The target is a bacterial PAS domain S-box protein.

Target sequence: MQNELLSEAILDQIADAVIYADRSGDIARWNRASVAMFGFSSEEALGQRLDLIIPEHLRAPHWRGFDAAMSTAVMKLQGRPTLTQALHKSGRKLYVEMTFALVKGDDDNVLGAVAMARDVTERIERERSAARTT

Starting antibody Fv: VH: QVQLVQSGAEVKKPGASVKVSCKASGYTFTYYYINWMRQAPGQGLEWMGWIYPYNGVAKYADKFQGRVTFTLDTSISTAYMELSRLRSDDTAVYYCARKDQDLVGLDYWGQGTLVTVSS VL: DVVMTQSPLSLPVTLGQPASISCRSSQSLPSKKRPPRLHWYLQKPGQSPQLLIYKVSNRASGVPDRFSGSGSGTDFTLKISRVEAEDVGVYYCMQNTHYPPTFGQGTKLEIK

Structure prediction before any mutation:
């Protein structure tokens, strides 16, 4: 119980967004940084599908990759930063760098996937402004 | 064989609290959500919330927010539901049920616990 | 919240005859990428509920093939091709496609 309380505090207070989805793709952990980054409270996000923050055109490829990871127990992008787009609650587009890992139980059953996300929107927008200059 | 066994019936006075246990066996307890429902006499089923034993995160139906608490003892594969500030209209059979992430349905239910609130 | 409305609420049936129970949701339960999370439960007299059908049309383990489910959008149906005495009880639909999960009010199936 004390170790569980400390682990919860660590995950909640890490500076980057931490999102955990169970095997069905339902959000089962949504830390304080996720609230700040995406605008959804923990109460709003828990139990919702990951579609909550995924732009419509990215949902099909996301779910294909997620479902493949759940069935094969292999996460091809594990640990590799991946730039993608996300949605804030307001509808605003975000650019996020994400890293992914599978979460497995003691018997190697896949329980779900965890992601860390970092908001890089300002950097990406700055780079696009610079690219317009000769 | 998967089984959920709940604690016995309870009689309570208004204003008291009740704590119902739900002991799981026949599967890995931490892998499946436990949902709590209740059923007032002669009435339908009402969802109260869930707890995920893997990480201890709980979600409560709005109606019960502030009055209900879900807890766990994973060392004995047991979930608990505590309902406080009891009223006569809390008289019901309380059920725990397991949710399978692949079926996404409530595939195994406890036998129910009658809680009677009367003065 | 999504309101699940069942009809009929009381269903007397002659043994060996078919039975049909309707469940309508106040909001669409989308099915394009994944089947809707719409389930059916049977509560026999004096017992706890048991899962019959999950995700619209899939029979749970041990459920006879005389039970079938169908539907999409807002309209869902449970059918029993030939009612047996052991089918007596209250049938509930439930959705957990949208938060929060909600149950229909129940349909009591009785033998005439």
């Amino acid at each position: 119980m004390q170790n569980e309380l400390l682990s919860e505090a660590i995950l909640d207070q890490i500076a980057d967004a931490v999102i955990y989805a169970d095997r069905s793709g339902d959000i089962a952990r949504w830390n304080r940084a996720s609230v700040a980054m995406f605008g959804f409270s923990s109460e709003e996000a828990l139990g919702q599908r990951l579609d909550l923050i995924i732009p419509e055109h990215l949902r099909a490829p996301h779910w294909r990759g997620f479902d493949a990871a759940m069935s094969t127990a292999v996460m091809k992008l594990q640990g590799r930063p991946t730039l993608t787009q996300a949605l804030h609650k307001s509808g605003r587009k975000l650019y996020v760098e994400m890293t992914f890992a599978l979460v497995k139980g003691d018997d190697d059953n896949v329980l779900g996937a965890v992601a860390m996300a970092r908001d890089v929107t300002e950097r990406i927008e700055r780079e696009r402004s610079a690219a317009r200059t000769t | 064989q998967v089984q959920l066994v709940q604690s016995g019936a309870e009689v309570k006075k208004p204003g008291a609290s009740v704590k119902v246990s739900c002991k799981a066996s026949g599967y890995t307890f931490t892998y499946y959500y436990i949902n709590w429902m209740r059923q007032a006499p002669g009435q339908g089923l009402e969802w109260m919330g869930w707890i995920y034993p893997y990480n201890g995160v709980a979600k409560y139906a709005d109606k019960f927010q502030g009055r209900v608490t879900f807890t766990l003892d994973t060392s004995i594969s047991t979930a608990y539901m505590e309902l406080s500030r009891l009223r006569s209209d809390d008289t019901a059979v309380y059920y725990c049920a397991r949710k399978d992430q692949d079926l996404v349905g409530l595939d195994y239910w406890g036998q129910g616990t009658l809680v009677t609130v009367s003065s | 919240d999504v309101v699940m409305t069942q009809s009929p609420l009381s269903l007397p049936v002659t043994l060996g005859q078919p039975a049909s129970i309707s469940c309508r949701s106040s909001q669409s339960l989308p099915s394009k990428k994944r089947p809707p999370r719409l389930h059916w439960y049977l509560q026999k007299p004096g017992q706890s509920p048991q899962l019959l059908i999950y995700k619209v049309s899939n029979r749970a383990s041990g459920v006879p093939d005389r039970f079938s489910g169908s539907g999409s959008g807002t309209d869902f149906t449970l059918k029993i091709s030939r009612v047996e005495a052991e089918d007596v009880g209250v049938y509930y639909c439930m959705q957990n496609t949208h938060y929060p999960p909600t149950f229909g009010q129940g349909t009591k199936l009785e033998i005439k």

Every structure and effect described here is computed by a predictive model, and none is measured.

The first variant combines H:V104N in CDR-H3 with L:K32S in CDR-L1 (H: and L: mark the antibody's heavy and light chains, each numbered sequentially, and target residues have no prefix). With these edits, affinity for the target will probably increase. H:Val104 has no lasting contact with the target, whereas H:Asn104 forms a hydrogen bond to Ser24, in a target loop. Asparagine is close to valine in size, but its amide can donate and accept hydrogen bonds, which suits a small polar partner. Neither L:Lys32 nor L:Ser32 engages the target steadily in this comparison. The new bond is therefore the most visible explanation, although the edits arrive together and neither can take sole credit. Both are carried into the parent sequence, the best design so far and the one on which each new variant is built.

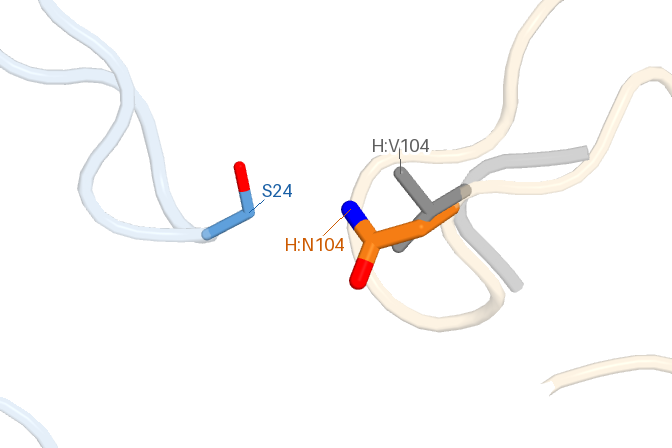
The H:V104N edit beside Ser24, with the old side chain in gray, the new one in orange and the target residue in blue. Throughout, dashed lines are the polar contacts of just the one model drawn; only those that persist from model to model count as bonds in the text.

For the variant pairing H:Y52T in CDR-H2 with H:N104S in CDR-H3, predicted affinity decreases sharply. In the parent sequence, H:Tyr52 rests against Ala28 on a target strand, and H:Asn104 bonds to Ser24. The variant cannot be placed on the target with confidence, so there are no new contacts to inspect. Both edits shorten a side chain: threonine may fail to cover the surface that the ring covers, and serine may fall short of Ser24. Either or both could be responsible, and neither is kept.

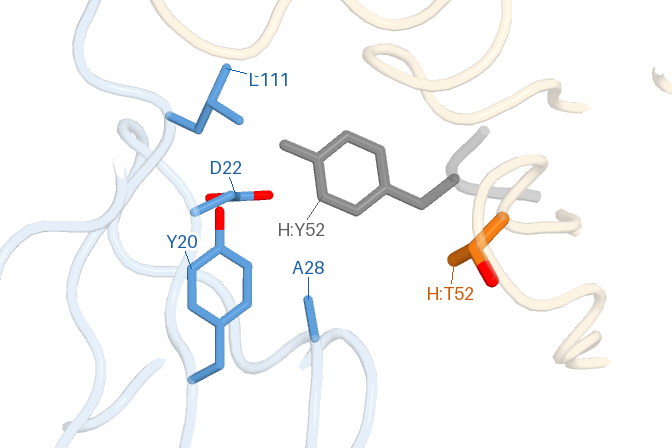
The H:Y52T edit, shown with target residues Tyr20, Asp22, Ala28 and Leu111.

With H:Y33F in place in CDR-H1, the binder is predicted to underperform the parent sequence by a wide margin. H:Tyr33 lies against Asp22, on a target strand, and forms a hydrogen bond with it. With phenylalanine there, no reliable bound arrangement emerges. This is an informative comparison because the ring remains and only the hydroxyl is removed. A carboxylate that gives up water on binding generally needs another hydrogen bond donor, and the likely reading is that the tyrosine hydroxyl serves Asp22 in this way. H:Tyr33 stays.

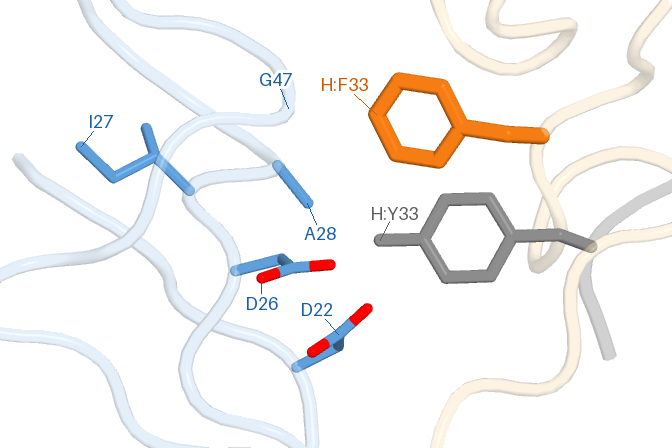
The H:Y33F edit among target residues Asp22, Asp26, Ile27, Ala28 and Gly47.

Put simply, L:R34N in CDR-L1 is expected to make this binder stick to the target more tightly. L:Arg34 forms a hydrogen bond to the backbone of Ser24 and reaches a helical part of the target, where it leans on Trp63 and makes a salt bridge with Asp67. L:Asn34 makes no persistent contact, while elsewhere H:Trp50 comes to rest against Leu46. The local contacts do not explain the gain, since they are all lost. Perhaps the long, charged arginine is costly to immobilize and strip of water, or perhaps its removal lets the heavy chain settle better. The edit joins the parent sequence.

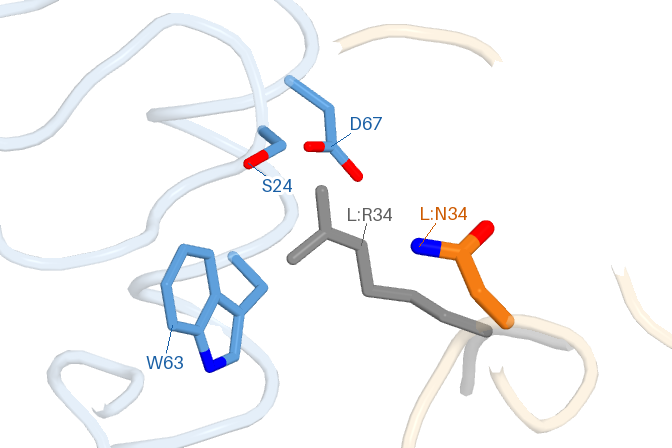
The L:R34N edit, shown with target residues Ser24, Trp63 and Asp67.

The L:K33G variant, edited at the neighboring CDR-L1 position, is predicted to keep roughly the affinity of the parent sequence. Neither the lysine nor the glycine holds a contact with the target. Removing a positive charge and adding backbone freedom seem to matter little here, as is reasonable for a side chain with no partner. The parent sequence retains L:Lys33.

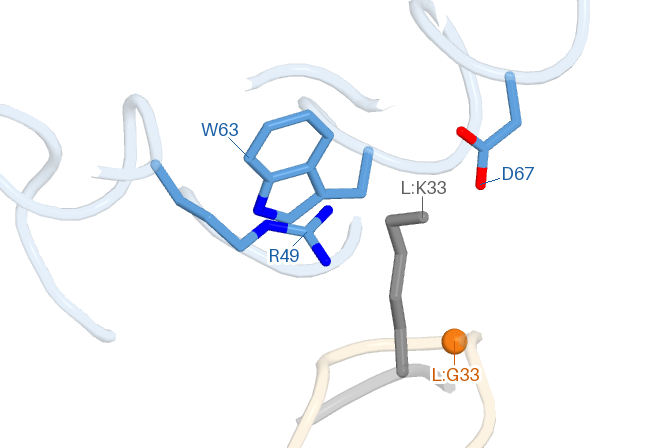
The L:K33G edit, with target residues Arg49, Trp63 and Asp67 in view.

For H:Y31L in CDR-H1, the computed binding outlook is strongly negative. H:Tyr31 spreads across Gly105, Asp107 and Asn109 in a target loop, touches Leu111 on the adjoining strand, and forms a hydrogen bond to Asp107. The leucine variant yields no trustworthy model of the complex. Leucine is still hydrophobic, but it has neither a flat face to lay along the loop nor a polar group to offer the aspartate. The inference is that hydrophobicity alone does not satisfy this partly acidic patch. The edit is dropped.

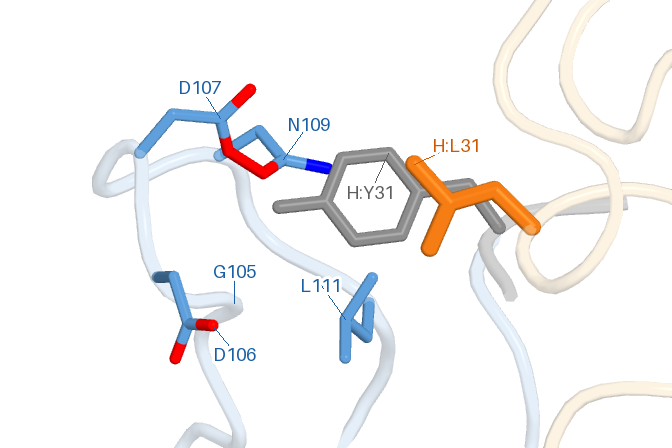
The H:Y31L edit beside target residues Gly105, Asp106, Asp107, Asn109 and Leu111.

If H:N55V is made in CDR-H2, affinity for the target will probably increase. H:Asn55 forms a hydrogen bond to the backbone of Ala28, whereas H:Val55 sits against Tyr20 on a target strand. At the same time, H:Tyr52 gives up the hydrogen bond and packing it has with Tyr20 in the parent sequence. A compact nonpolar side chain may suit the space beside this ring better than an amide does. Hydrogen bonds at an interface often just replace bonds to water, so trading them for close packing can be worthwhile. H:Val55 becomes part of the parent sequence.

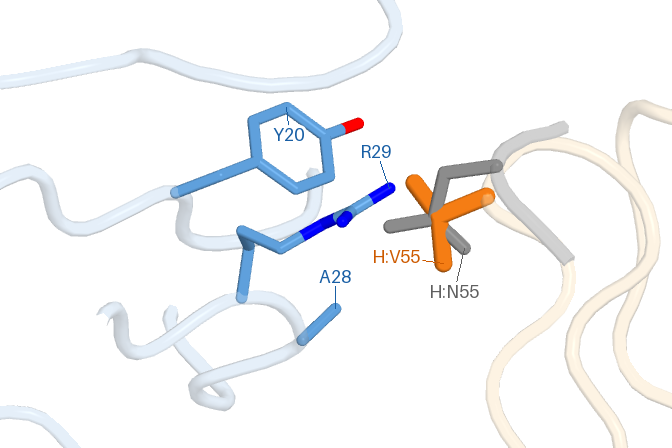
The H:N55V edit, shown with target residues Tyr20, Ala28 and Arg29.

In the variant carrying H:Y52V and H:V55F, both in CDR-H2, modelled affinity decreases greatly. H:Val52 only grazes Ala28, where the tyrosine makes firm contact. H:Phe55 still meets Tyr20, as the valine does, but the neighboring H:Tyr54 loses its contact with Val103. Shrinking one side chain while enlarging another probably spoils the fit of this loop against the target strands. Both variants that replace H:Tyr52 fare very poorly, which suggests that its ring matters, although each has a second edit that could share the blame. The parent sequence is unchanged.

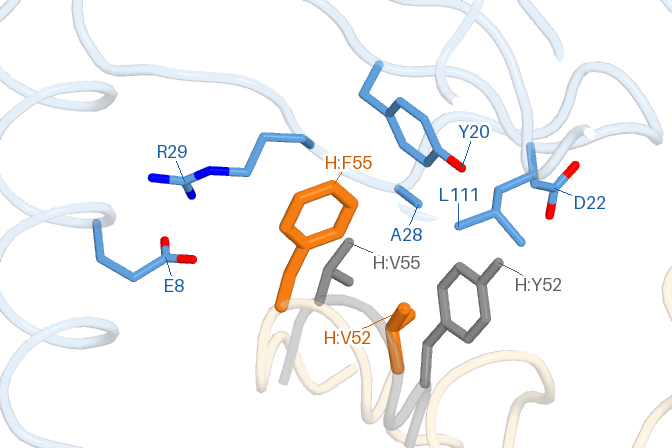
The H:V55F and H:Y52V edits among target residues including Tyr20, Asp22, Ala28 and Arg29.

With H:Y31K in place, the modelled binder appears to underperform the parent sequence. Here H:Tyr31 covers Gly105, Asp107 and Leu111, with hydrogen bonds to Asp107 and the backbone of Asp106. H:Lys31 replaces all this with a salt bridge to Asp107, and H:Tyr54 again parts from Val103. The predicted loss is clear, though smaller than with leucine. Taken together, these edits suggest that a polar partner for Asp107 has value, but that a complementary charge cannot match a ring that supplies both packing and hydrogen bonding. The tyrosine is retained.

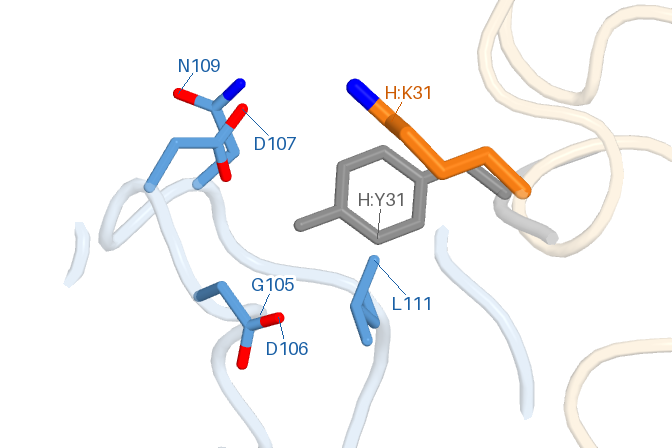
The H:Y31K edit, shown with target residues Gly105, Asp106, Asp107, Asn109 and Leu111.

In plain terms, H:V57W in CDR-H2 together with L:S32E in CDR-L1 is predicted to make the binder hold the target far less tightly. H:Val57 touches Leu46 in a target loop. H:Trp57 keeps that contact, presses on Ala28 and bonds to its backbone, while H:Lys59 stops packing against Leu46 and H:Asp62 moves away from the like-charged Glu43. On the light chain, L:Ser32 has a hydrogen bond to Arg49 in the current parent sequence, but L:Glu32 finds no stable partner despite its opposite charge to that arginine. Some of these changes look favorable, so the contacts do not readily explain so large a loss. The bulky indole may displace its neighbors, or the glutamate may be poorly accommodated. Neither edit goes forward.

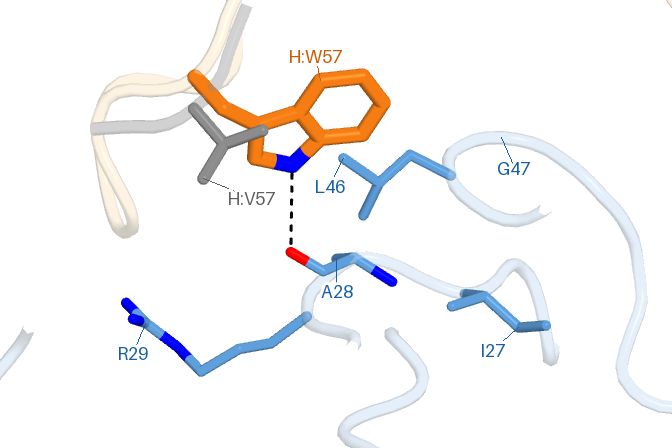
The H:V57W edit among target residues Ile27, Ala28, Arg29, Leu46 and Gly47.

The L:K33N variant is expected to keep about the affinity of the parent sequence. L:Lys33 now just brushes Asp67, and the shorter, neutral L:Asn33 lies against Trp63 instead. Exchanging one contact with this helical region for another seems to be of little consequence, so the lysine remains.

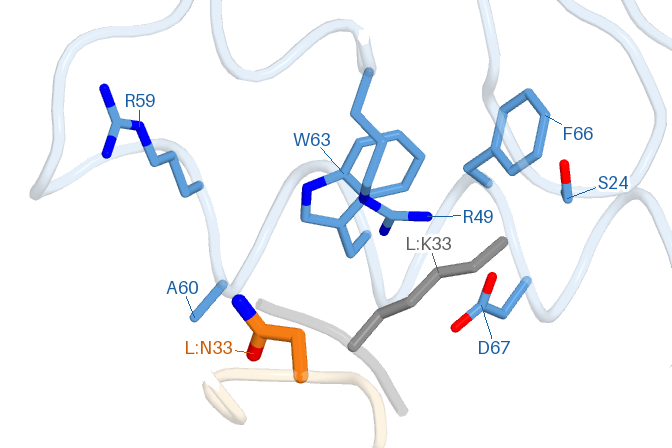
The L:K33N edit, shown with target residues including Arg49, Trp63, Phe66 and Asp67.

For H:Q101L in CDR-H3 combined with L:S32G in CDR-L1, the predicted binding outlook is neutral. H:Gln101 rests against Asp22, and H:Leu101 preserves that contact while also reaching Arg23. L:Gly32 lacks the serine's hydrogen bond to Arg49, and H:Lys59 loses its bond to the backbone of Leu46. Leucine is uncharged and similar in bulk to glutamine, so it can plausibly do the same packing job. Each edit may be harmless, or extra packing may offset the missing bonds. The parent sequence stays as it is.

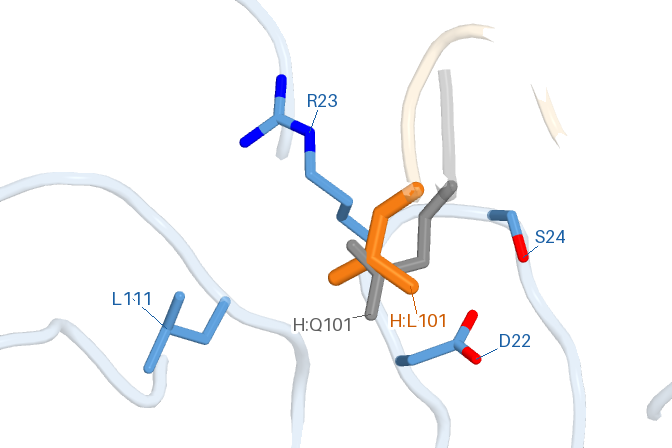
The H:Q101L edit beside target residues Asp22, Arg23, Ser24 and Leu111.

When L:K33G is made again, now in a parent sequence containing H:Val55, affinity for the target will probably stay put. Glycine gives up the lysine's glancing contact with Asp67 and makes none of its own. This agrees with the earlier glycine variant and suggests that these opposite charges meet too loosely to contribute much. The edit is not adopted.

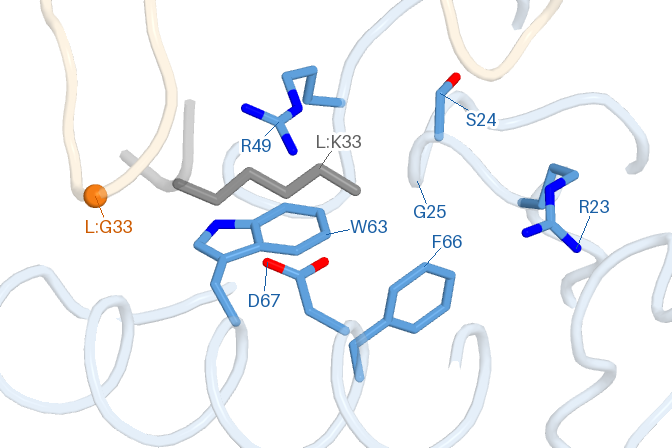
The L:K33G edit, shown with target residues including Ser24, Arg49, Trp63 and Asp67.

In the variant with both L:S32N and L:K33S, computed affinity is roughly maintained. L:Asn32 does not reproduce the serine's hydrogen bond to Arg49, and L:Ser33 trades a faint contact with Asp67 for a faint one with Trp63. As in the variant containing L:S32G, the bond to Arg49 disappears without an evident penalty. Its loss alone is therefore unlikely to explain the steep fall seen with H:V57W and L:S32E. Neither edit is carried forward.

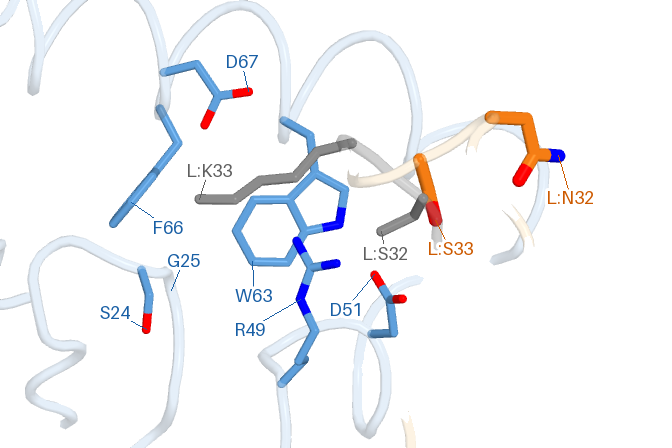
The L:K33S and L:S32N edits among target residues including Arg49, Asp51, Trp63 and Asp67.

With H:V55Y in CDR-H2 and H:Q101D in CDR-H3, the binder is predicted to fall far short of the parent sequence. Before the edits, H:Val55 sits against Tyr20 and H:Gln101 against Asp22. Afterward the binding arrangement is too uncertain to interpret. An aspartate at H:101 would put negative charge beside Asp22, and repulsion would be consistent with neutral glutamine and leucine both being tolerated. Tyrosine may also be too large at H:55, where phenylalanine likewise belongs to a much poorer variant. The two causes cannot be separated, and both edits are discarded.

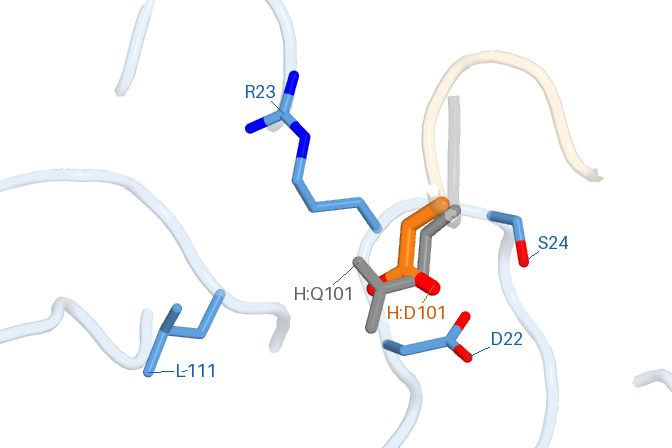
The H:Q101D edit, shown with target residues Asp22, Arg23, Ser24 and Leu111.

The best design overall carries H:N55V, H:V104N, L:K32S and L:R34N. It is predicted to bind far better than the starting antibody, with moderate confidence in its modelled interface.

Final sequence: VH: QVQLVQSGAEVKKPGASVKVSCKASGYTFTYYYINWMRQAPGQGLEWMGWIYPYVGVAKYADKFQGRVTFTLDTSISTAYMELSRLRSDDTAVYYCARKDQDLNGLDYWGQGTLVTVSS VL: DVVMTQSPLSLPVTLGQPASISCRSSQSLPSSKNPPRLHWYLQKPGQSPQLLIYKVSNRASGVPDRFSGSGSGTDFTLKISRVEAEDVGVYYCMQNTHYPPTFGQGTKLEIK

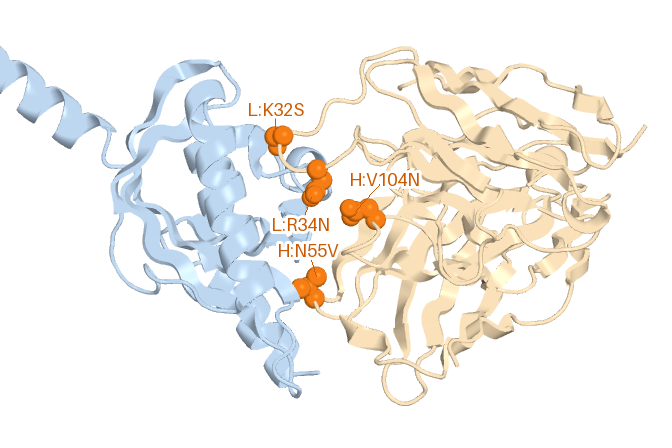
The whole final complex, with the target in pale blue, the binder in pale orange and the side chains that differ from the start as orange spheres.

Against this target, the predictions favor an interface built around heavy-chain tyrosines. The clearest cases are H:Tyr33, whose hydroxyl appears to be needed by Asp22, and H:Tyr31, which offers both a ring and hydrogen bonds to the loop from Gly105 to Asp107. In CDR-H2, the favored arrangement has H:Tyr52 on Ala28 and H:Tyr54 on Val103 and Leu111, with small nonpolar side chains at H:55 against Tyr20 and at H:57 against Leu46. Along the polar stretch from Asp22 to Asp26, it has an uncharged residue at H:101 and an asparagine at H:104 to bond with Ser24, though the evidence for both comes from paired edits. Salt bridges from H:Asp102 to Arg23 and from L:Arg37 to Asp26 complete that patch, but these residues, like H:Tyr54, are never varied.

CDR-L1 is predicted to do better with asparagine than arginine at L:34, to accept small neutral residues at L:32, and to be largely indifferent among the residues tried at L:33. The predictions argue against replacing the tyrosine at H:31 or H:33. More tentatively, because the edits come in pairs, they also disfavor shrinking H:Tyr52, placing large aromatic rings at H:55 or H:57, and introducing acidic side chains at H:101 or L:32.